A nanobody against a bacterial MPN domain

A tryptophan, the only one in the target, sits on a strand near helices rich in charged side chains. The target is an MPN domain-containing protein from Bacillaceae, possibly one domain of it, and the binder is a nanobody. All structures here are computed, and each outcome reflects how a model rates the predicted interface, with nothing measured.

Target sequence: MSKNVYDKIITHCKKELPYEACGLLSGKNGKAETFWPMENIYRSSVSFSMDIEQIRLVFNLIDKRQEDLVGIYHSHPTGEAYPSKGDIAFNNYPDVGHIIVSLSRQTPVVNCFQIIENRIIPISLEIVI

Starting nanobody: QVQLQESGGGLVQPGGSLRLSCAASGDVFSIYLLGWYRQSPGKQRELVATIDSDGDTDHVYSVKGRFTISRENAKNAWYLQMNSLKPEDTGVYYCHALDEEAPWSWGQGTQVTVSS

A model of the two together, with the target as the first chain:
């Protein structure tokens, strides 16, 4: 993940408080290089959803850039940087990194996981300058 | 912060034309894609047309050949030219951007009514 993308994720998540923020990440060779902030259509502090038509538009733009979807992110305004039961149950993207930003503490906590069915697999998050 | 405002709606007869405007205040260089959407009574909001930052356009089949999306860079404005209007085009029309800095909220929209 580039430092620029990382900073944009944190800024977006803070700006959406008290609601969960969400979005998509694309790039090449598994590196998150492009930031796609999305509207949380639930406007909820404990759950998120993205509009399917806007996801389709973003996927078309990702393809046009000759990139791949490499991650999905969302924030927990008051929870830990760890997948909730809802995050596990409703994960539609088992093949990509799921980035969770906790804003419950003074300094944001950012963790990445692969979520496959009931399994949560921690993934190392590298920030490249 | 950039805000979008829709205008140009109104009442027209079938076969008539309208030009909708989407004006931005602020810096628009972060916009990946601008779309026009419409919402008919009792239905979900649906995509009508898009224009990306390269100027490439796409239109849904029901409006192809009748509607044209365009951009005027000097004014930070986007347009939807609607020709050969039909009663089924009636609805509230919205513009909405995909933006590299943050998602934009939906505006109030502009009412288009096609009625004889």
């Amino acid at each position: 993940m580039s430092k620029n993308v990382y900073d944009k994720i944190i800024t977006h998540c803070k700006k959406e408080l008290p609601y969960e923020a969400c979005g998509l990440l694309s790039g090449k060779n598994g590196k998150a290089e492009t930031f796609w902030p999305m509207e949380n259509i639930y406007r909820s502090s404990v759950s998120f959803s993205m509009d399917i038509e806007q996801i389709r538009l973003v996927f078309n733009l990702i393809d046009k850039r000759q990139e791949d979807l490499v991650g999905i992110y969302h924030s927990h305004p008051t929870g830990e940087a760890y997948p909730s039961k809802g995050d596990i149950a409703f994960n539609n993207y088992p093949d990509v990194g799921h980035i969770i930003v906790s804003l419950s503490r003074q300094t944001p906590v950012v963790n990445c996981f692969q979520i496959i069915e009931n399994r949560i697999i921690p993934i190392s998050l590298e920030i490249v300058i | 912060q950039v805000q979008l405002q829709e205008s140009g709606g109104g009442l027209v007869q079938p076969g008539g034309s309208l030009r909708l405007s989407c004006a931005a205040s602020g810096d628009v260089f972060s916009i990946y894609l601008l779309g026009w959407y419409r919402q008919s009574p009792g239905k979900q909001r649906e995509l009508v047309a898009t224009i990306d930052s390269d100027g490439d356009t796409d239109h849904v089949y029901s409006v192809k050949g009748r509607f044209t999306i365009s951009r005027e860079n000097a004014k930070n404005a986007w347009y939807l030219q609607m020709n050969s209007l039909k009663p089924e085009d009636t609805g509230v029309y919205y513009c909405h951007a995909l933006d590299e800095e943050a998602p934009w909220s939906w505006g109030q929209g502009t009412q288009v009514t096609v009625s004889s």

Numbering is sequential along each chain, with no antibody scheme. Each round makes swaps in the working design, the best nanobody so far. The model cannot confidently place the starting one on the target.

The first round puts glycine in place of Tyr32 in CDR1 and valine in place of Leu98 in CDR3, and the pair ranks worse. Both remove hydrophobic surface, but with neither design reliably placed, contacts cannot explain the loss.

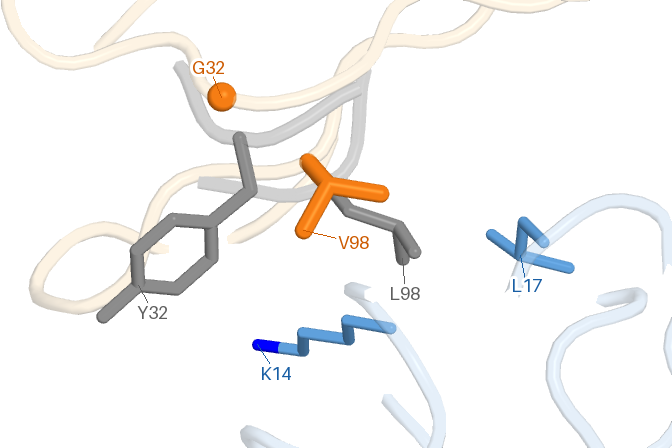
Gly32 and Val98 with target Lys14 and Leu17, the old binder laid onto the new pose; old side chains are gray, new ones orange and target residues blue. Dashes in these pictures mark polar contacts in a single prediction; a bond that most other predictions lack is treated as absent in the text.

With lysine in place of Asp52 in CDR2, predicted affinity falls. The swap reverses a charge, though the binding position remains too uncertain to identify a partner.

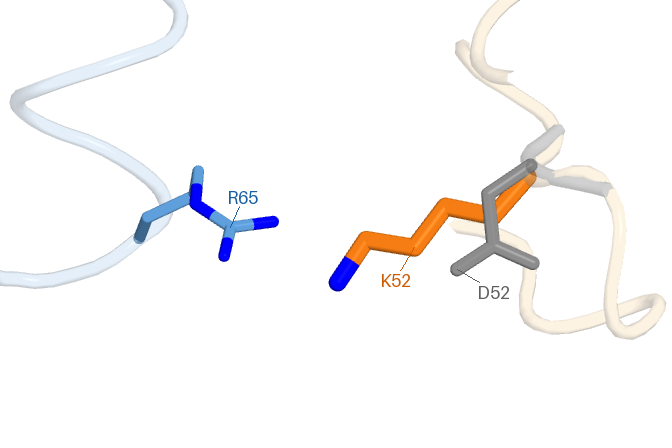
Lysine replacing Asp52, with target Arg65, the old binder laid onto the new pose.

Asparagine in place of Pro103 in CDR3 comes out behind in the prediction. There is still no dependable pose to interpret, and the starting sequence stays.

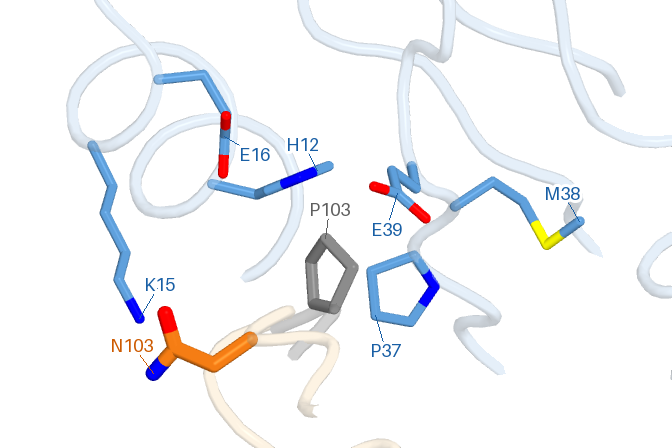
Asparagine replacing Pro103, with target His12, Lys15, Glu16 and Pro37 to Glu39.

Glycine in place of Pro103 ranks better and enters the working design. A credible pose appears, with Gly103 just brushing the target's Pro37. Since asparagine also removes the proline ring and does not help, the benefit probably comes from glycine's tiny size or unusual backbone freedom.

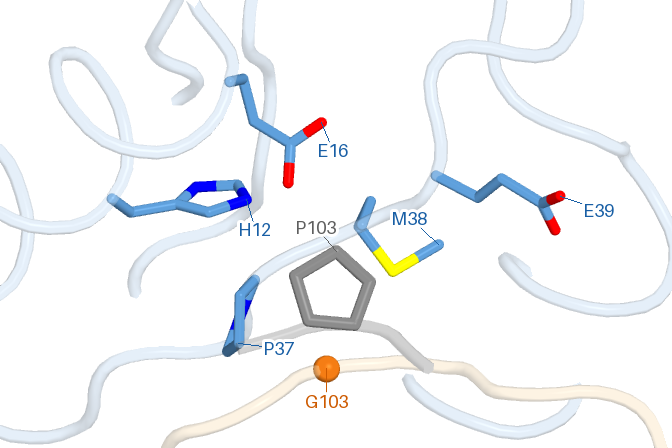
Glycine replacing Pro103, with target His12, Glu16 and Pro37 to Glu39.

Next door, serine in place of Ala102 leaves predicted affinity about level. A backbone hydrogen bond to the target's Lys15 fades to a light touch, apparently at little cost. Alanine stays.

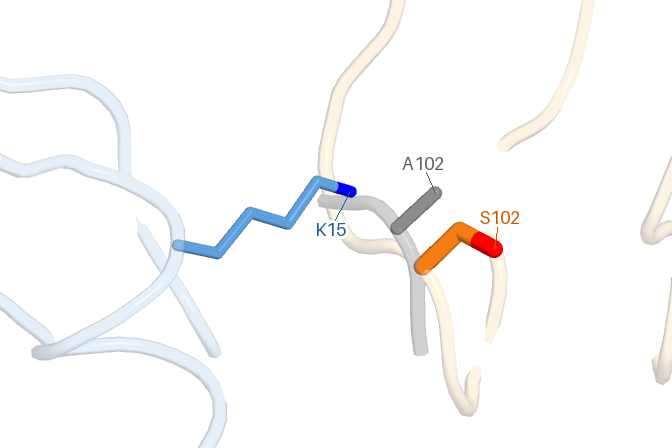
Serine replacing Ala102, with target Lys15.

Serine in place of Gly103 ranks far worse. The nanobody, which had grazed the target's Pro37 here, loses its reliable placement. Even a small side chain seems too much, whether through crowding or through restricting the backbone.

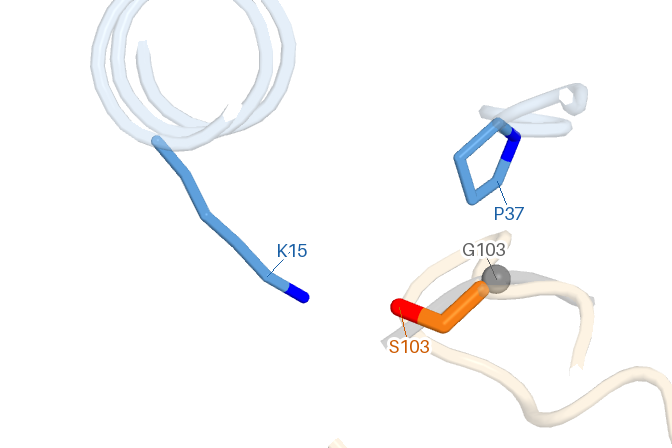
Serine replacing Gly103, with target Lys15 and Pro37, the variant laid onto the earlier pose.

With glycine in place of Asp54 in CDR2 and alanine in place of Gly103, predicted affinity falls sharply. Asp54 had rested against the target's Lys64 and formed a salt bridge, a pairing of opposite charges, with it. The pose now becomes uncertain. Either swap could be responsible, though serine has already shown how sensitive position 103 is.

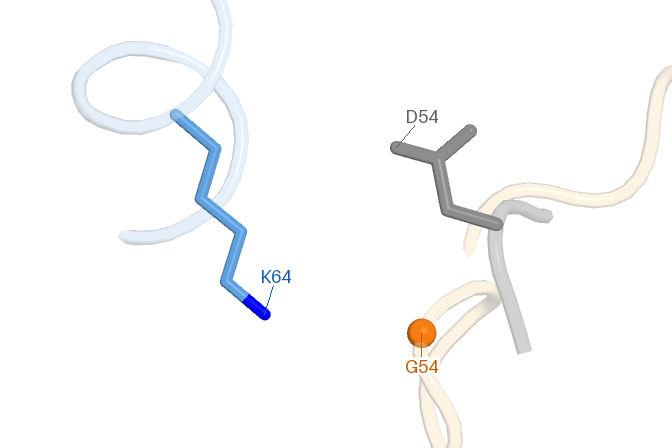
Glycine replacing Asp54, with target Lys64.

Asparagine in place of His96 in CDR3 comes out far ahead in the prediction and is carried forward. Histidine lay against the target's helical Gln54, which asparagine only skims. Reduced contact does not itself explain the gain, but a smaller polar side chain may let the surrounding surfaces settle together.

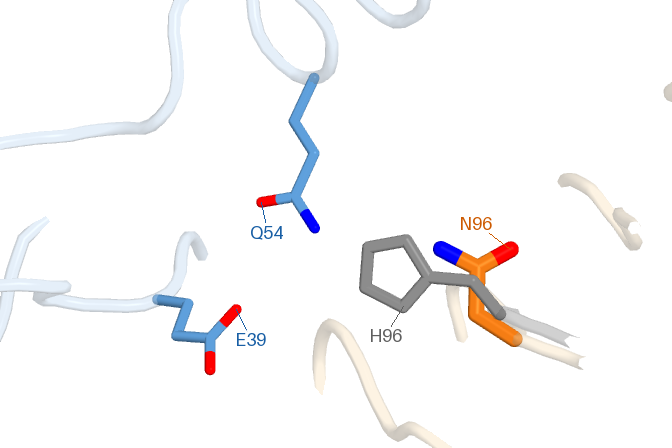
Asparagine replacing His96, with target Glu39 and Gln54.

Methionine in place of Glu100 in CDR3 underperforms in silico. Glutamate's salt bridge to the target's Lys8 gives way to faint contacts with Lys8, Phe35 and Pro37, and the nanobody's Glu101 stops packing against Lys8. A greasy side chain seems a poor substitute for the charge.

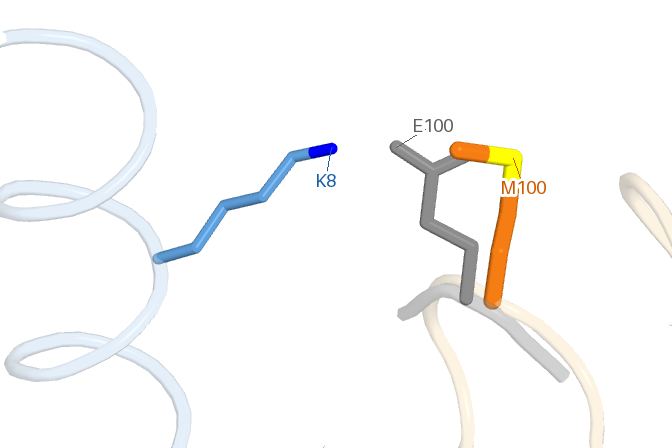
Methionine replacing Glu100, with target Lys8.

Glycine in place of Trp104 in CDR3 ranks about the same. Tryptophan lay against the target's Met38 and Gln54, whereas glycine hardly reaches Met38 and Glu39. The nanobody also loses Leu98's packing on target Trp36 and the hold of Glu100 and Glu101 on target Lys8. In exchange, its Tyr32 hydrogen bonds to the backbone of target Pro37 and meets Leu61, while its Leu47 meets target Leu57. These shifts may cancel out, and tryptophan stays.

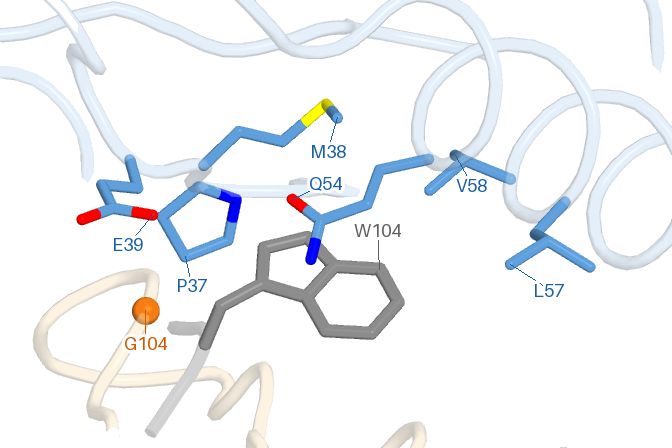
Glycine replacing Trp104, with target Pro37 to Glu39, Gln54, Leu57 and Val58.

Predicted affinity is lower with asparagine in place of Glu100. The salt bridge disappears, leaving only glancing contact with the target's Lys8, Phe35 and Pro37. Polarity alone appears insufficient, which points to glutamate's charge, perhaps helped by its reach.

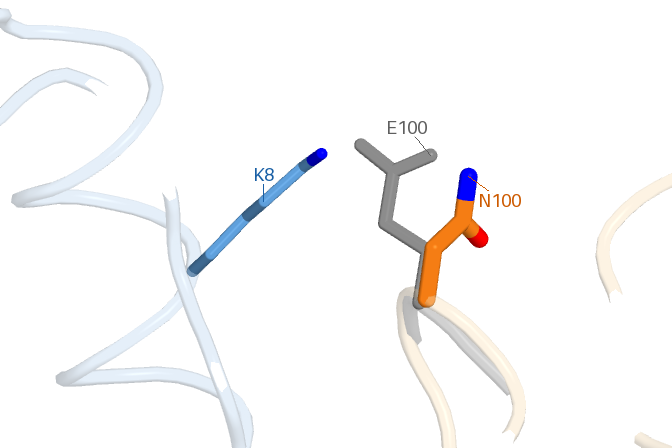
Asparagine replacing Glu100, with target Lys8.

Glutamate in place of Asp58 in CDR2, together with serine in place of Ala102, outperforms the working design in silico, and both are kept. Aspartate had no lasting partner, but the longer glutamate forms a salt bridge with the target's Arg56, despite the like charge of target Glu53 nearby. Ser102 gives up the backbone bond to target Lys15 and lightly touches Pro37, while the nanobody's Glu101 loses its packing on target Lys8. Serine alone made little difference earlier, so Glu58 is the likelier contributor, though it is never tested alone.

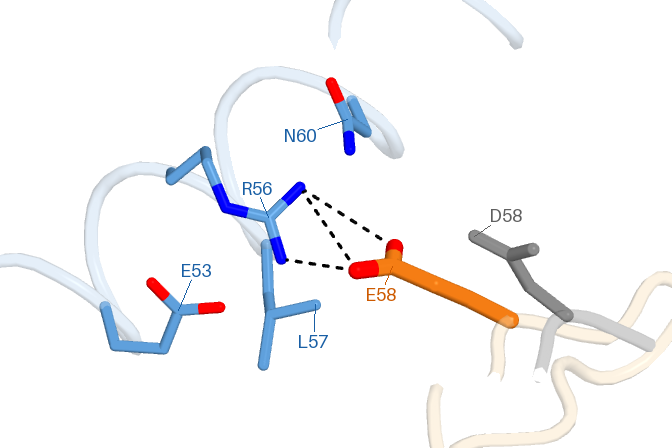
Glutamate replacing Asp58, with target Glu53, Arg56, Leu57 and Asn60.

On this updated design, methionine in place of Glu100 ranks worse. It again forfeits the salt bridge to the target's Lys8, and only grazes Phe35. The preference for glutamate thus holds in both backgrounds.

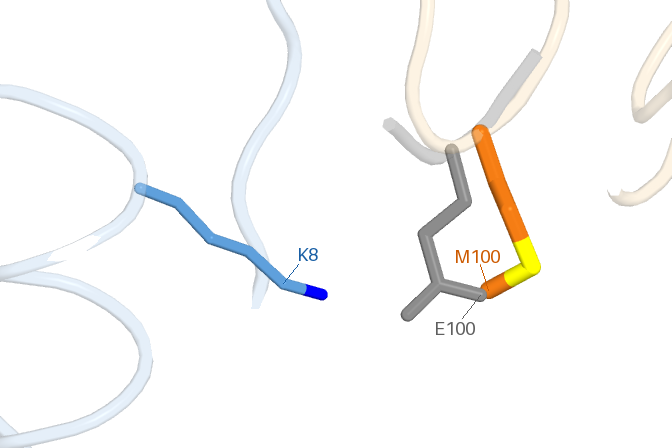
Methionine replacing Glu100, with target Lys8.

Predicted affinity falls with asparagine in place of Asp99 in CDR3. A marginal contact with the target's Pro37 goes, and over in CDR2, Asp54 stops packing against target Lys64. Aspartate may help set the loop's shape or the overall approach, but its own contacts explain little.

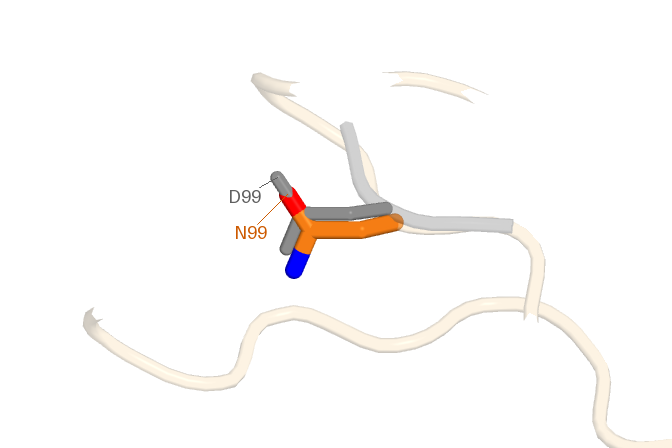
Asparagine replacing Asp99, with no target residue close enough to draw.

Combining asparagine in place of Asp99 with methionine in place of Glu100 comes out behind in the prediction. Position 99 still brushes the target's Pro37, and methionine trades the Lys8 salt bridge for packing on target Trp36. The nanobody gains hydrogen bonds from Asn96 to target Gln54 and from Trp104 to the backbone of target Pro37. These apparently fail to make up for the acids removed.

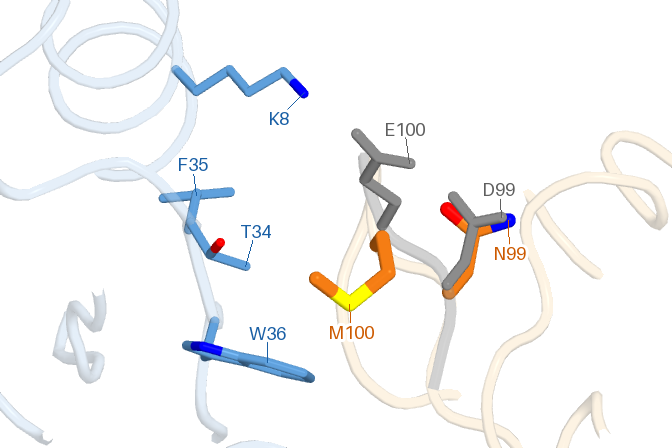
Asn99 and Met100, with target Lys8, Thr34, Phe35 and Trp36.

Tryptophan in place of Glu58, with tyrosine in place of Gly103, ranks far worse. The model can no longer settle on a pose. One swap removes the partner of the target's Arg56 and the other puts a large ring where glycine skimmed target Pro37, so the blame cannot be divided.

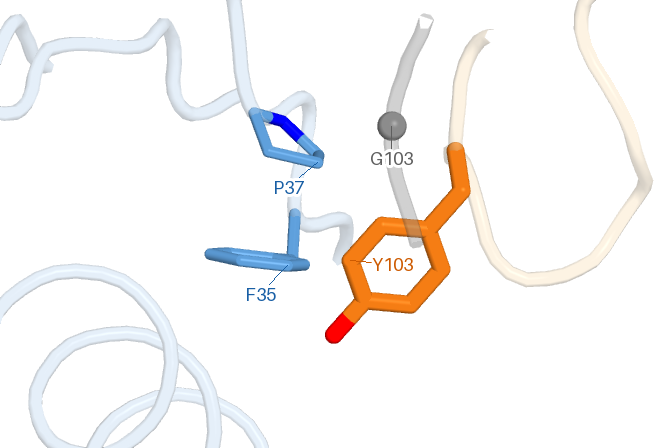
Tyrosine replacing Gly103, with target Phe35 and Pro37.

Glutamate in place of Asp54 leaves predicted affinity essentially unchanged. The packing and salt bridge with the target's Lys64 are lost, and no stable contact replaces them. The nanobody's Asp52 and Asp56 also pair with that lysine in the working design and may cushion the loss. Aspartate stays.

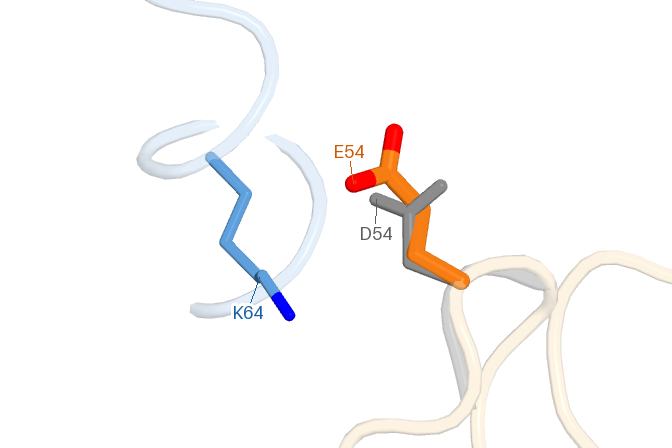
Glutamate replacing Asp54, with target Lys64.

The best design overall carries Glu58, Asn96, Ser102 and Gly103. It ranks far better than the start, and its predicted interface is moderately confident.

Final nanobody: QVQLQESGGGLVQPGGSLRLSCAASGDVFSIYLLGWYRQSPGKQRELVATIDSDGDTEHVYSVKGRFTISRENAKNAWYLQMNSLKPEDTGVYYCNALDEESGWSWGQGTQVTVSS

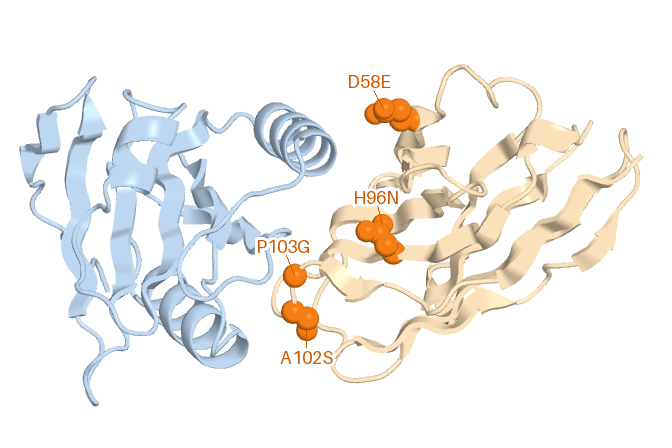
The final complex, target pale blue and nanobody pale orange, with side chains that differ from the start as orange spheres.

The predictions favor a binder that meets this target's positive charges with acids. Nanobody Asp52, Asp54 and Asp56 gather around target Lys64, Glu58 pairs with target Arg56, and Glu100 and Glu101 pair with target Lys8. Of these acids, Glu100 has the clearest support.

Hydrophobic side chains supply the modelled packing. Nanobody Tyr32 and Leu98 cover target Trp36, while nanobody Leu33 and Thr50 rest on target Leu57. Nanobody Trp104 lies against target Met38 and Gln54, although it can be removed at little predicted cost. From the framework, Leu47 leans on target Glu53 and Trp106 hydrogen bonds to target Glu39.

In CDR3, the predictions prefer glycine at 103 and asparagine over histidine at 96, and accept alanine or serine at 102. They argue against neutralizing Asp99 or Glu100, and against any of the side chains tried at 103.